# Side-chain swaps in a minibinder against rice GSTU1

The target was the N-terminal domain of GSTU1, a probable glutathione S-transferase from rice (Oryza sativa subsp. indica).

Target sequence: KELVLLDFWVSPFGQRCRIAMAEKGLEFEYREEDLGNKSDLLLRSNPVHRKIPVLLHAGRPVSESLVILQYLDDAFPGTP

Starting binder, 85 residues: QKVVFNFKERKKGSKEIVKYNYVVVDPDDPVIIIEAYIRGIENSSYFTPRERRKMLRFLRRLLNRLKTDPDDEEALSLFEDIFQN

This is the structural model for those sequences.
Amino acid sequence: KELVLLDFWVSPFGQRCRIAMAEKGLEFEYREEDLGNKSDLLLRSNPVHRKIPVLLHAGRPVSESLVILQYLDDAFPGTP
Amino acid sequence: QKVVFNFKERKKGSKEIVKYNYVVVDPDDPVIIIEAYIRGIENSSYFTPRERRKMLRFLRRLLNRLKTDPDDEEALSLFEDIFQN
């Protein structure tokens, strides 16, 4: 998938991103992280903070939920 | 010192989504933050009953750990991963 979200199901910040993508009608792959055993993909994608959520857009990572929201608005401005 | 949670609300039978914001005073206390999120989940129509039960079970367990031992390092690390952004 062009959009992948690295997330944790309980996270309010991950939820914020899931809601934004659903409202924009964006298809994405959801990837659940085990916070006790974070994936290599998460650690490579957000090496500074090592936290979810992380959006991968065509493999390019964007971290922090509000930054992700701004990115989605910039990259997909006309999506209903 | 305020923490705001955004909850997705869906009007029944509609594509319209109503956001629900929750304001927390004293945001440095993990117990207060978790309790506010639990209350938001309880009041939200976004989650299926199964999702709500699963989320609340997890959050109440985390809450109890931090009420029992405010210095529980594993629980605090989990709290930070979930609630710090």
């Amino acid at each position: 998938k062009e959009l992948v979200l690295l997330d944790f199901w309980v996270s309010p910040f991950g939820q914020r991103c899931r809601i934004a993508m659903a409202e924009k009608g964006l298809e994405f792959e959801y990837r659940e992280e085990d916070l006790g055993n974070k994936s290599d993909l998460l650690l490579r994608s957000n090496p500074v903070h090592r936290k979810i959520p992380v959006l991968l857009h065509a493999g390019r990572p964007v971290s922090e939920s509000l930054v992700i929201l701004q990115y989605l608005d910039d990259a997909f401005p006309g999506t209903p | 010192q305020k923490v705001v949670f955004n909850f997705k609300e869906r009007k029944k039978g509609s594509k319209e989504i109503v956001k629900y914001n929750y304001v927390v005073v004293d945001p440095d206390d993990p117990v207060i933050i978790i309790e506010a999120y639990i209350r938001g989940i309880e009041n939200s129509s976004y989650f299926t009953p199964r999702e709500r039960r699963k989320m609340l079970r997890f959050l109440r367990r985390l809450l109890n750990r931090l009420k029992t031992d405010p210095d529980d390092e594993e629980a605090l690390s989990l709290f930070e991963d979930i609630f710090q952004n």

The target's site combined loop residues, including Phe8, Trp9, Val10, Leu35, Lys38 and Lys51, with a helical stretch bearing Pro12, Phe13, Gln15, Arg16, Ile19 and Glu23. All structures and outcomes here were computed, not measured. Below, residues belong to the binder unless marked as the target's.

## Asparagine 6 to tryptophan, phenylalanine 7 to glutamine

In the first strand, Asn6 and Phe7 grazed target Gln15, and Asn6 also brushed target Arg16. The swaps appeared to have little effect on predicted binding. The new residues made equally faint contact, which may explain why, and the starting design was retained.

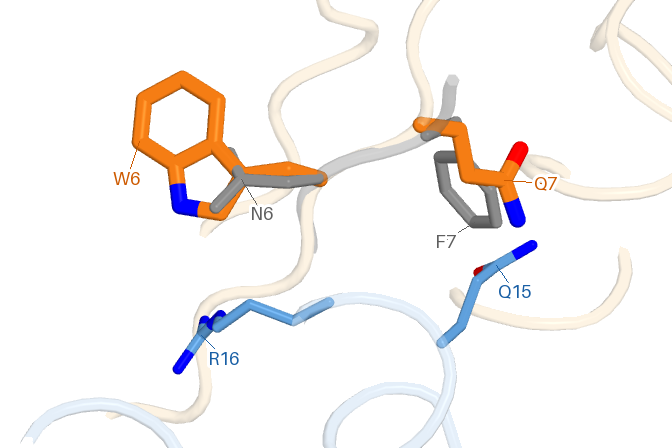
Asparagine 6 to tryptophan and phenylalanine 7 to glutamine beside target Gln15 and Arg16, with old side chains gray, new ones orange and target residues blue. Each close-up shows one of several predicted models, with close polar atoms joined by dashes; the description keeps to bonds found in a majority of the models.

## Tyrosine 37 to leucine, leucine 59 to tyrosine, aspartate 81 to glutamine, isoleucine 82 to serine

These swaps spanned all three helices. Tyr37 hydrogen-bonded to the backbone of target Val10, Leu59 touched that valine, Asp81 formed a salt bridge with target Lys38, and Ile82 met target Phe8. This mutant was predicted to be a far weaker binder and was dropped. It had no reliable placement, perhaps because polar anchors and nonpolar packing were disturbed together.

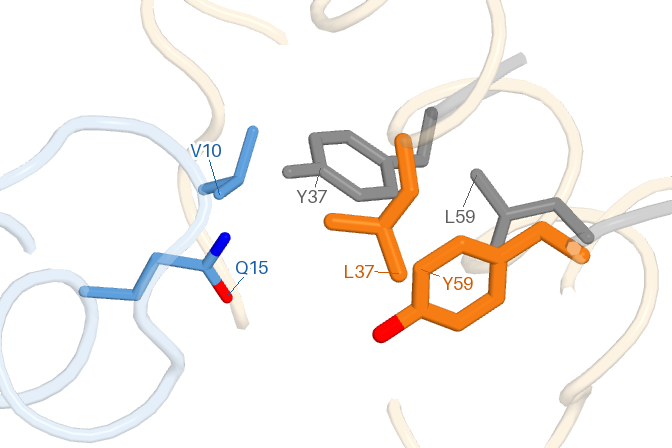
Tyrosine 37 to leucine and leucine 59 to tyrosine, binders superimposed, with target Val10 and Gln15.

## Lysine 54 to arginine, phenylalanine 58 to tyrosine

In the second helix, Lys54 lay against target Trp9, while Phe58 covered target Phe8, Trp9 and Val10. Introducing the swaps raised predicted binding slightly, and both were carried forward. The new residues kept the same partners. Arginine's flat charged group may suit a tryptophan ring, although neither swap was tested alone.

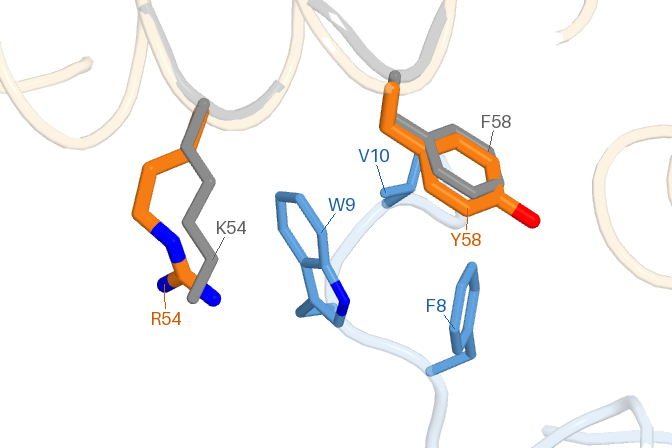
Lysine 54 to arginine and phenylalanine 58 to tyrosine, with target Phe8, Trp9 and Val10.

## Methionine 55 to leucine, glutamine 84 to glycine

Met55, in the second helix, touched target Trp9, and Gln84, in the tail, skimmed target Phe13 and Lys51. The pair appeared to improve modelled binding, giving a new best design so far. Leu55 contacted target Trp9 and Val10, and Ile82 also reached that valine. Closer nonpolar packing was a plausible cause, though glycine may have helped too.

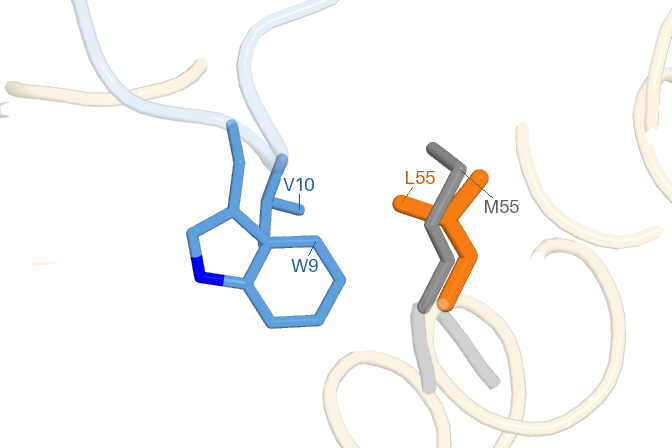
Methionine 55 to leucine, with target Trp9 and Val10.

## Phenylalanine 5 to leucine, tyrosine 46 to phenylalanine, tyrosine 58 to isoleucine, asparagine 85 to arginine

Phe5 rested on target Pro12, Tyr46 on target Ile19, and Tyr58 on target Phe8, Trp9 and Val10. Asn85 hardly reached target Glu64. Built from the best design so far, this mutant was computed to bind far more weakly and was discarded. Its position was uncertain, but losing the rings at 5 and 58 may have left hydrophobic surface uncovered.

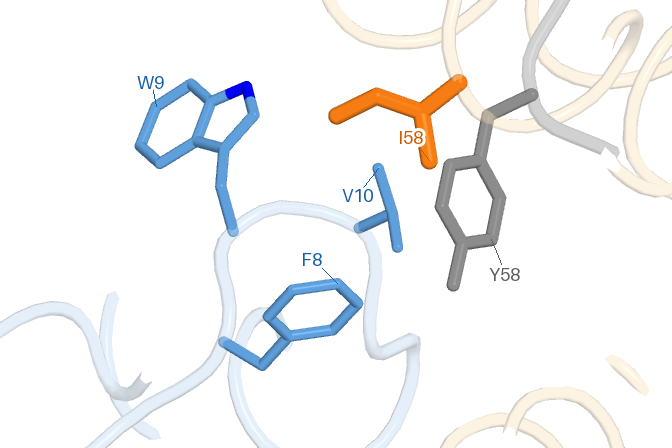
Tyrosine 58 to isoleucine, with target Phe8, Trp9 and Val10.

## Lysine 8 to histidine, arginine 54 to asparagine, leucine 55 to isoleucine, tyrosine 58 to histidine

Lys8 paired with target Glu23, while Arg54, Leu55 and Tyr58 gathered around target Trp9. Introducing these swaps lowered predicted binding sharply, and none was kept. No dependable pose emerged. Reshaping three neighbors of one tryptophan, two into smaller polar residues, probably spoiled the fit.

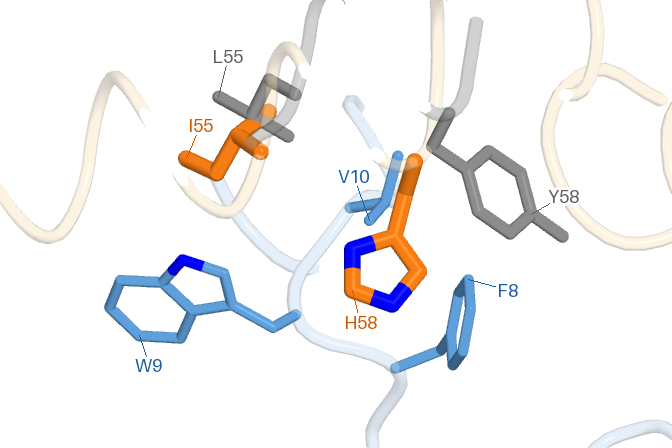
Tyrosine 58 to histidine and leucine 55 to isoleucine, with target Phe8, Trp9 and Val10.

## Aspartate 81 to lysine, isoleucine 82 to tyrosine

In the third helix, Asp81 paired with target Lys38, and Ile82 sat against target Phe8 and Val10. The swaps appeared to impair predicted binding severely and were rejected. The binder could not be placed with confidence. Lysine could have repelled target Lys38, and tyrosine could have crowded the space that isoleucine filled.

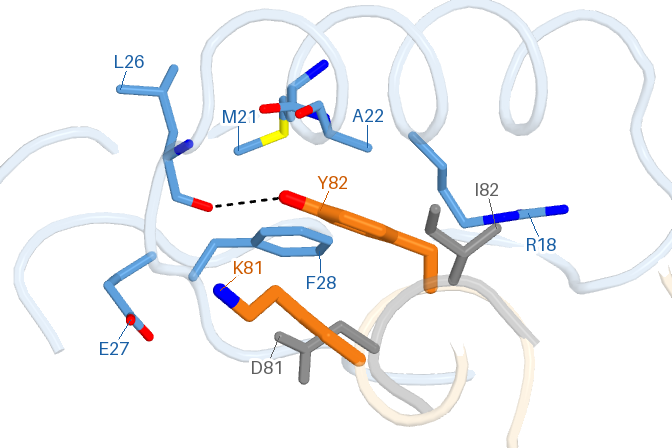
Aspartate 81 to lysine and isoleucine 82 to tyrosine, binders superimposed, with target Arg18, Met21, Ala22, Leu26, Glu27 and Phe28.

## Asparagine 43 to lysine, tyrosine 58 to phenylalanine

Asn43, in the first helix, had no lasting target contact, whereas Tyr58 covered target Phe8, Trp9 and Val10. The mutant was predicted to be neither clearly stronger nor weaker and was not adopted. Phe58 kept those contacts, suggesting that the ring mattered more than its hydroxyl.

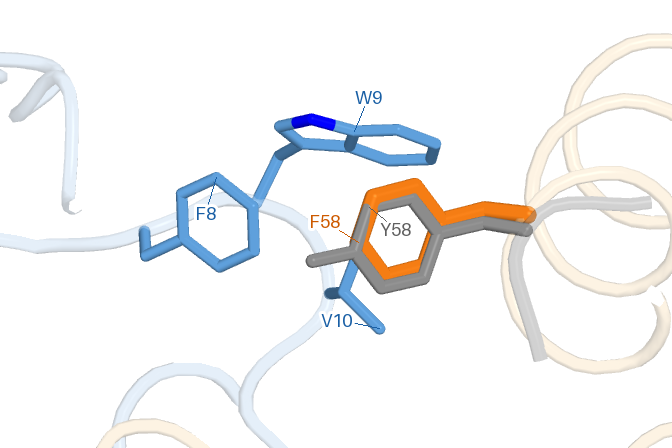
Tyrosine 58 to phenylalanine, with target Phe8, Trp9 and Val10.

## Lysine 8 to alanine, aspartate 26 to glutamate

Lys8, in the first strand, touched target Ile19 and formed a salt bridge with target Glu23. Asp26 lay in a loop without steady target contact. Introducing the pair lowered predicted binding, so it was set aside. Ala8 still touched target Ile19 but lost the salt bridge, a possible cost even though Tyr20 gained a hydrogen bond to target Glu23.

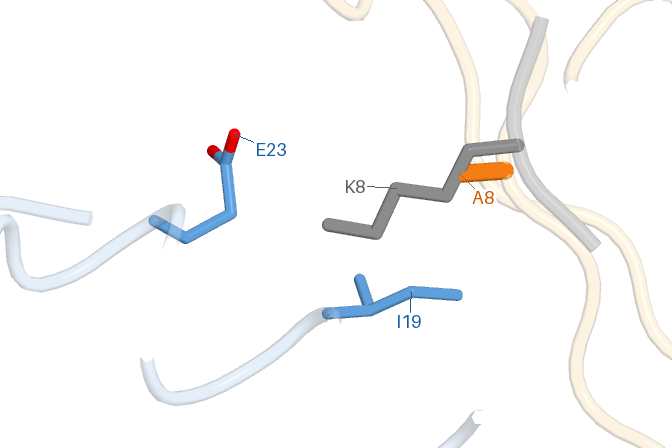
Lysine 8 to alanine, with target Ile19 and Glu23.

## Lysine 2 to arginine, lysine 8 to alanine, isoleucine 32 to glutamate, asparagine 85 to glutamine

Lys8 contacted target Ile19 and Glu23, Asn85 grazed target Glu64, and Lys2 and Ile32 had no steady target partners. The swaps appeared to improve predicted binding, and all four entered the best design so far. Gln85 settled against target Phe13, Asn6 engaged target Arg16, and Tyr20 reached target Ile19. These contacts may have contributed, but no single swap could be credited. Ala8 had now featured in both a loss and a gain, so the salt bridge seemed dispensable in some settings.

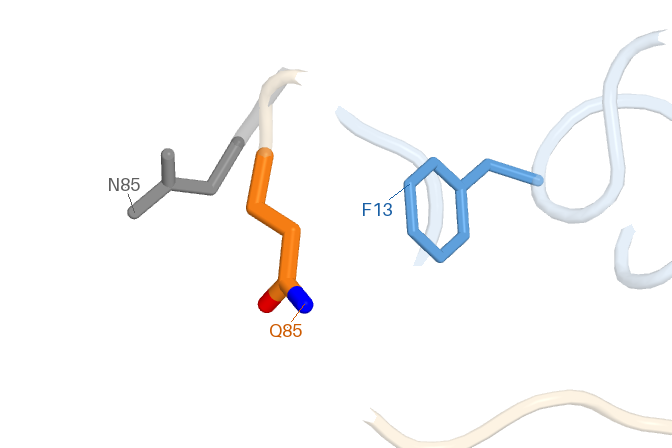
Asparagine 85 to glutamine, with target Phe13.

## Glutamine 1 to glycine, valine 4 to threonine, asparagine 6 to leucine, glutamate 74 to serine

Val4 made a backbone hydrogen bond to target Arg16, and Asn6 hydrogen-bonded to target Gln15 and Arg16. Gln1 and Glu74 made no steady contact. This mutant was the weaker binder in the prediction and was dropped. Thr4 kept the backbone bond, but Leu6 only brushed target Arg16, pointing to lost polar contacts as a likely cause.

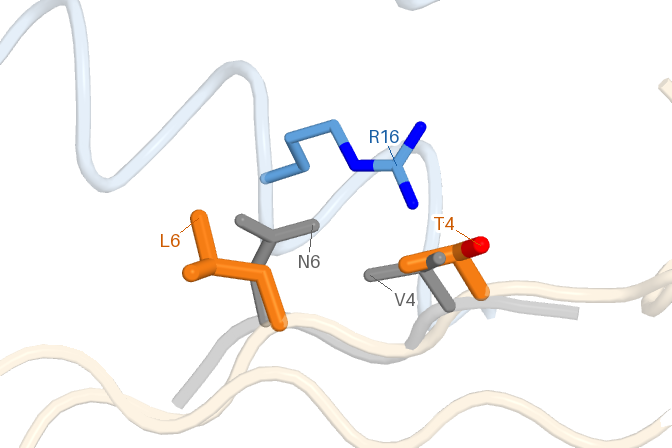
Asparagine 6 to leucine and valine 4 to threonine, with target Arg16.

## Leucine 55 to tyrosine, isoleucine 82 to arginine

Leu55 touched target Trp9 and Val10, and Ile82 touched target Phe8, Val10 and Leu35. Introducing these swaps greatly lowered predicted binding, and neither was retained. The binder shifted: Tyr55 met target Phe8, Asp34 and Leu35, Arg82 kept only target Leu35, and the first strand lost hydrogen bonds to target Arg16. The larger, more polar side chains probably fitted this hydrophobic patch poorly.

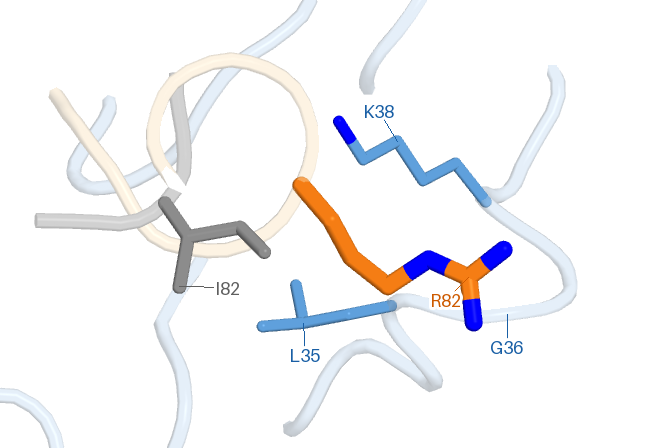
Isoleucine 82 to arginine, binders superimposed, with target Leu35, Gly36 and Lys38.

## Valine 4 to threonine, asparagine 21 to methionine, leucine 62 to phenylalanine, glutamate 80 to arginine

Val4 made its backbone bond to target Arg16, and Glu80, in the third helix, paired with target Lys51. Asn21 and Leu62 lacked steady target contacts. The swaps appeared to impair modelled binding and were not kept. Thr4 preserved its bond, while Arg80 made only a backbone hydrogen bond to target Lys51. Charge reversal was a likely cost, though the other swaps could have contributed.

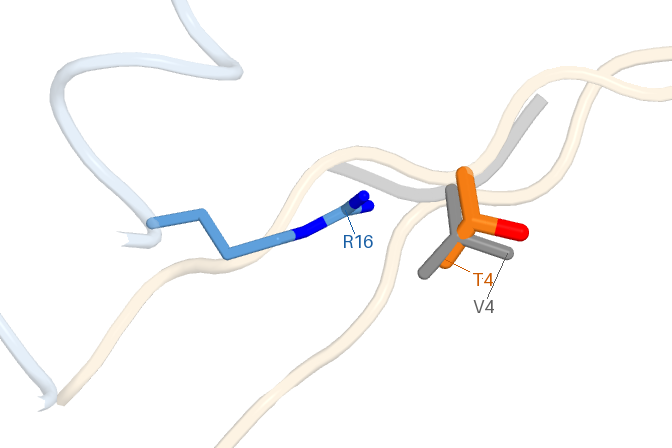
Valine 4 to threonine, with target Arg16.

## Valine 3 to isoleucine, valine 4 to threonine, asparagine 6 to tyrosine, phenylalanine 47 to tyrosine

Val3 skimmed target Phe13, Val4 and Asn6 bonded to target Arg16, and Phe47, in a loop, lay against target Gln15. The mutant was predicted to bind about as well as the best design so far, which stayed in place. Ile3 packed against target Phe13, and Tyr6 and Tyr47 hydrogen-bonded to target Arg16 and Gln15, respectively. These contacts may have offset the backbone bonds lost at 4 and 6.

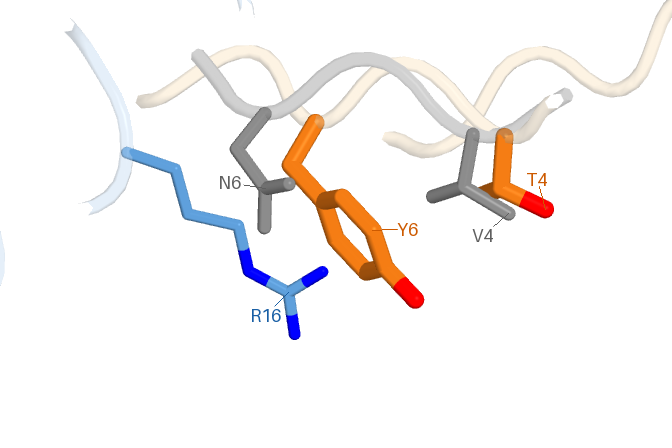
Asparagine 6 to tyrosine and valine 4 to threonine, with target Arg16.

## Arginine 54 to isoleucine, glutamate 73 to proline

Arg54 rested on target Trp9, while Glu73, in the third helix, had no steady target contact. Introducing the pair lowered predicted binding, and it was discarded. Ile54 still touched target Trp9, so the contacts did not explain the decline. Proline may have strained its helix, or isoleucine may have suited the ring less well.

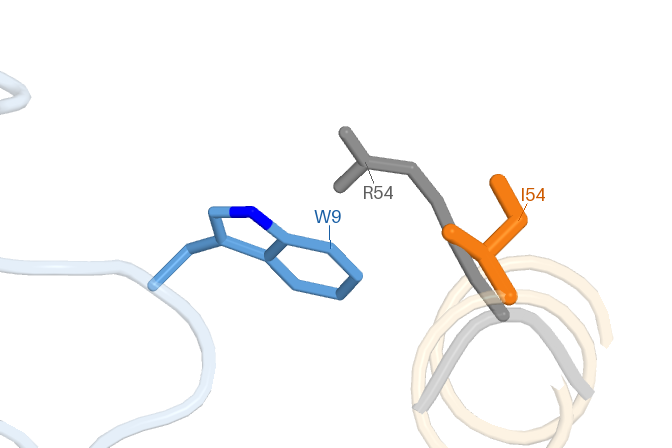
Arginine 54 to isoleucine, with target Trp9.

## What this target wants from a binder

The best design overall ranked far above the start in predicted binding. It differed by Arg2, Ala8, Glu32, Arg54, Leu55, Tyr58, Gly84 and Gln85.

Final sequence: QRVVFNFAERKKGSKEIVKYNYVVVDPDDPVEIIEAYIRGIENSSYFTPRERRRLLRYLRRLLNRLKTDPDDEEALSLFEDIFGQ

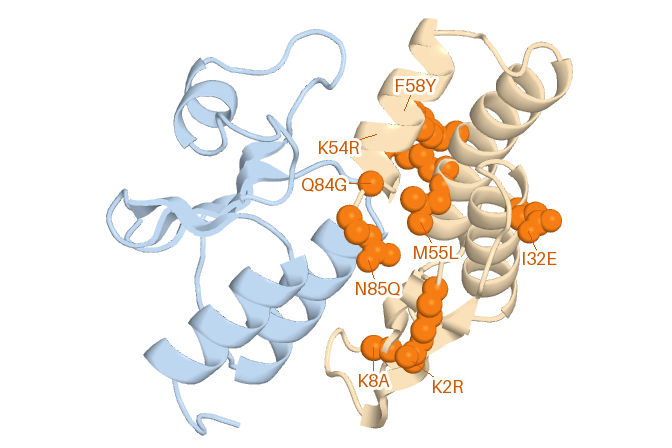
The final complex, with the target pale blue, the binder pale orange and side chains that differ from the start as orange spheres.

The predictions favored close hydrophobic cover over target Phe8, Trp9 and Val10: phenylalanine or tyrosine at 58, leucines at 55 and 59, and isoleucine at 82, with Arg54 alongside. The rings of Phe5, Tyr37 and Phe83 covered target Pro12, Tyr20 and Tyr46 met target Ile19, and Gln85 rested on target Phe13.

Around that core, they favored acidic residues at 80 and 81 facing target Lys51 and Lys38, a hydrogen-bonding side chain at 6 for target Arg16, and Tyr37 bonding to the backbone of target Val10. Because every mutant combined swaps, the things to avoid remain inferences: positive charge at 80 or 81, leucine at 6, smaller replacements for the ring at 58, and bulky or polar residues at 55 and 82.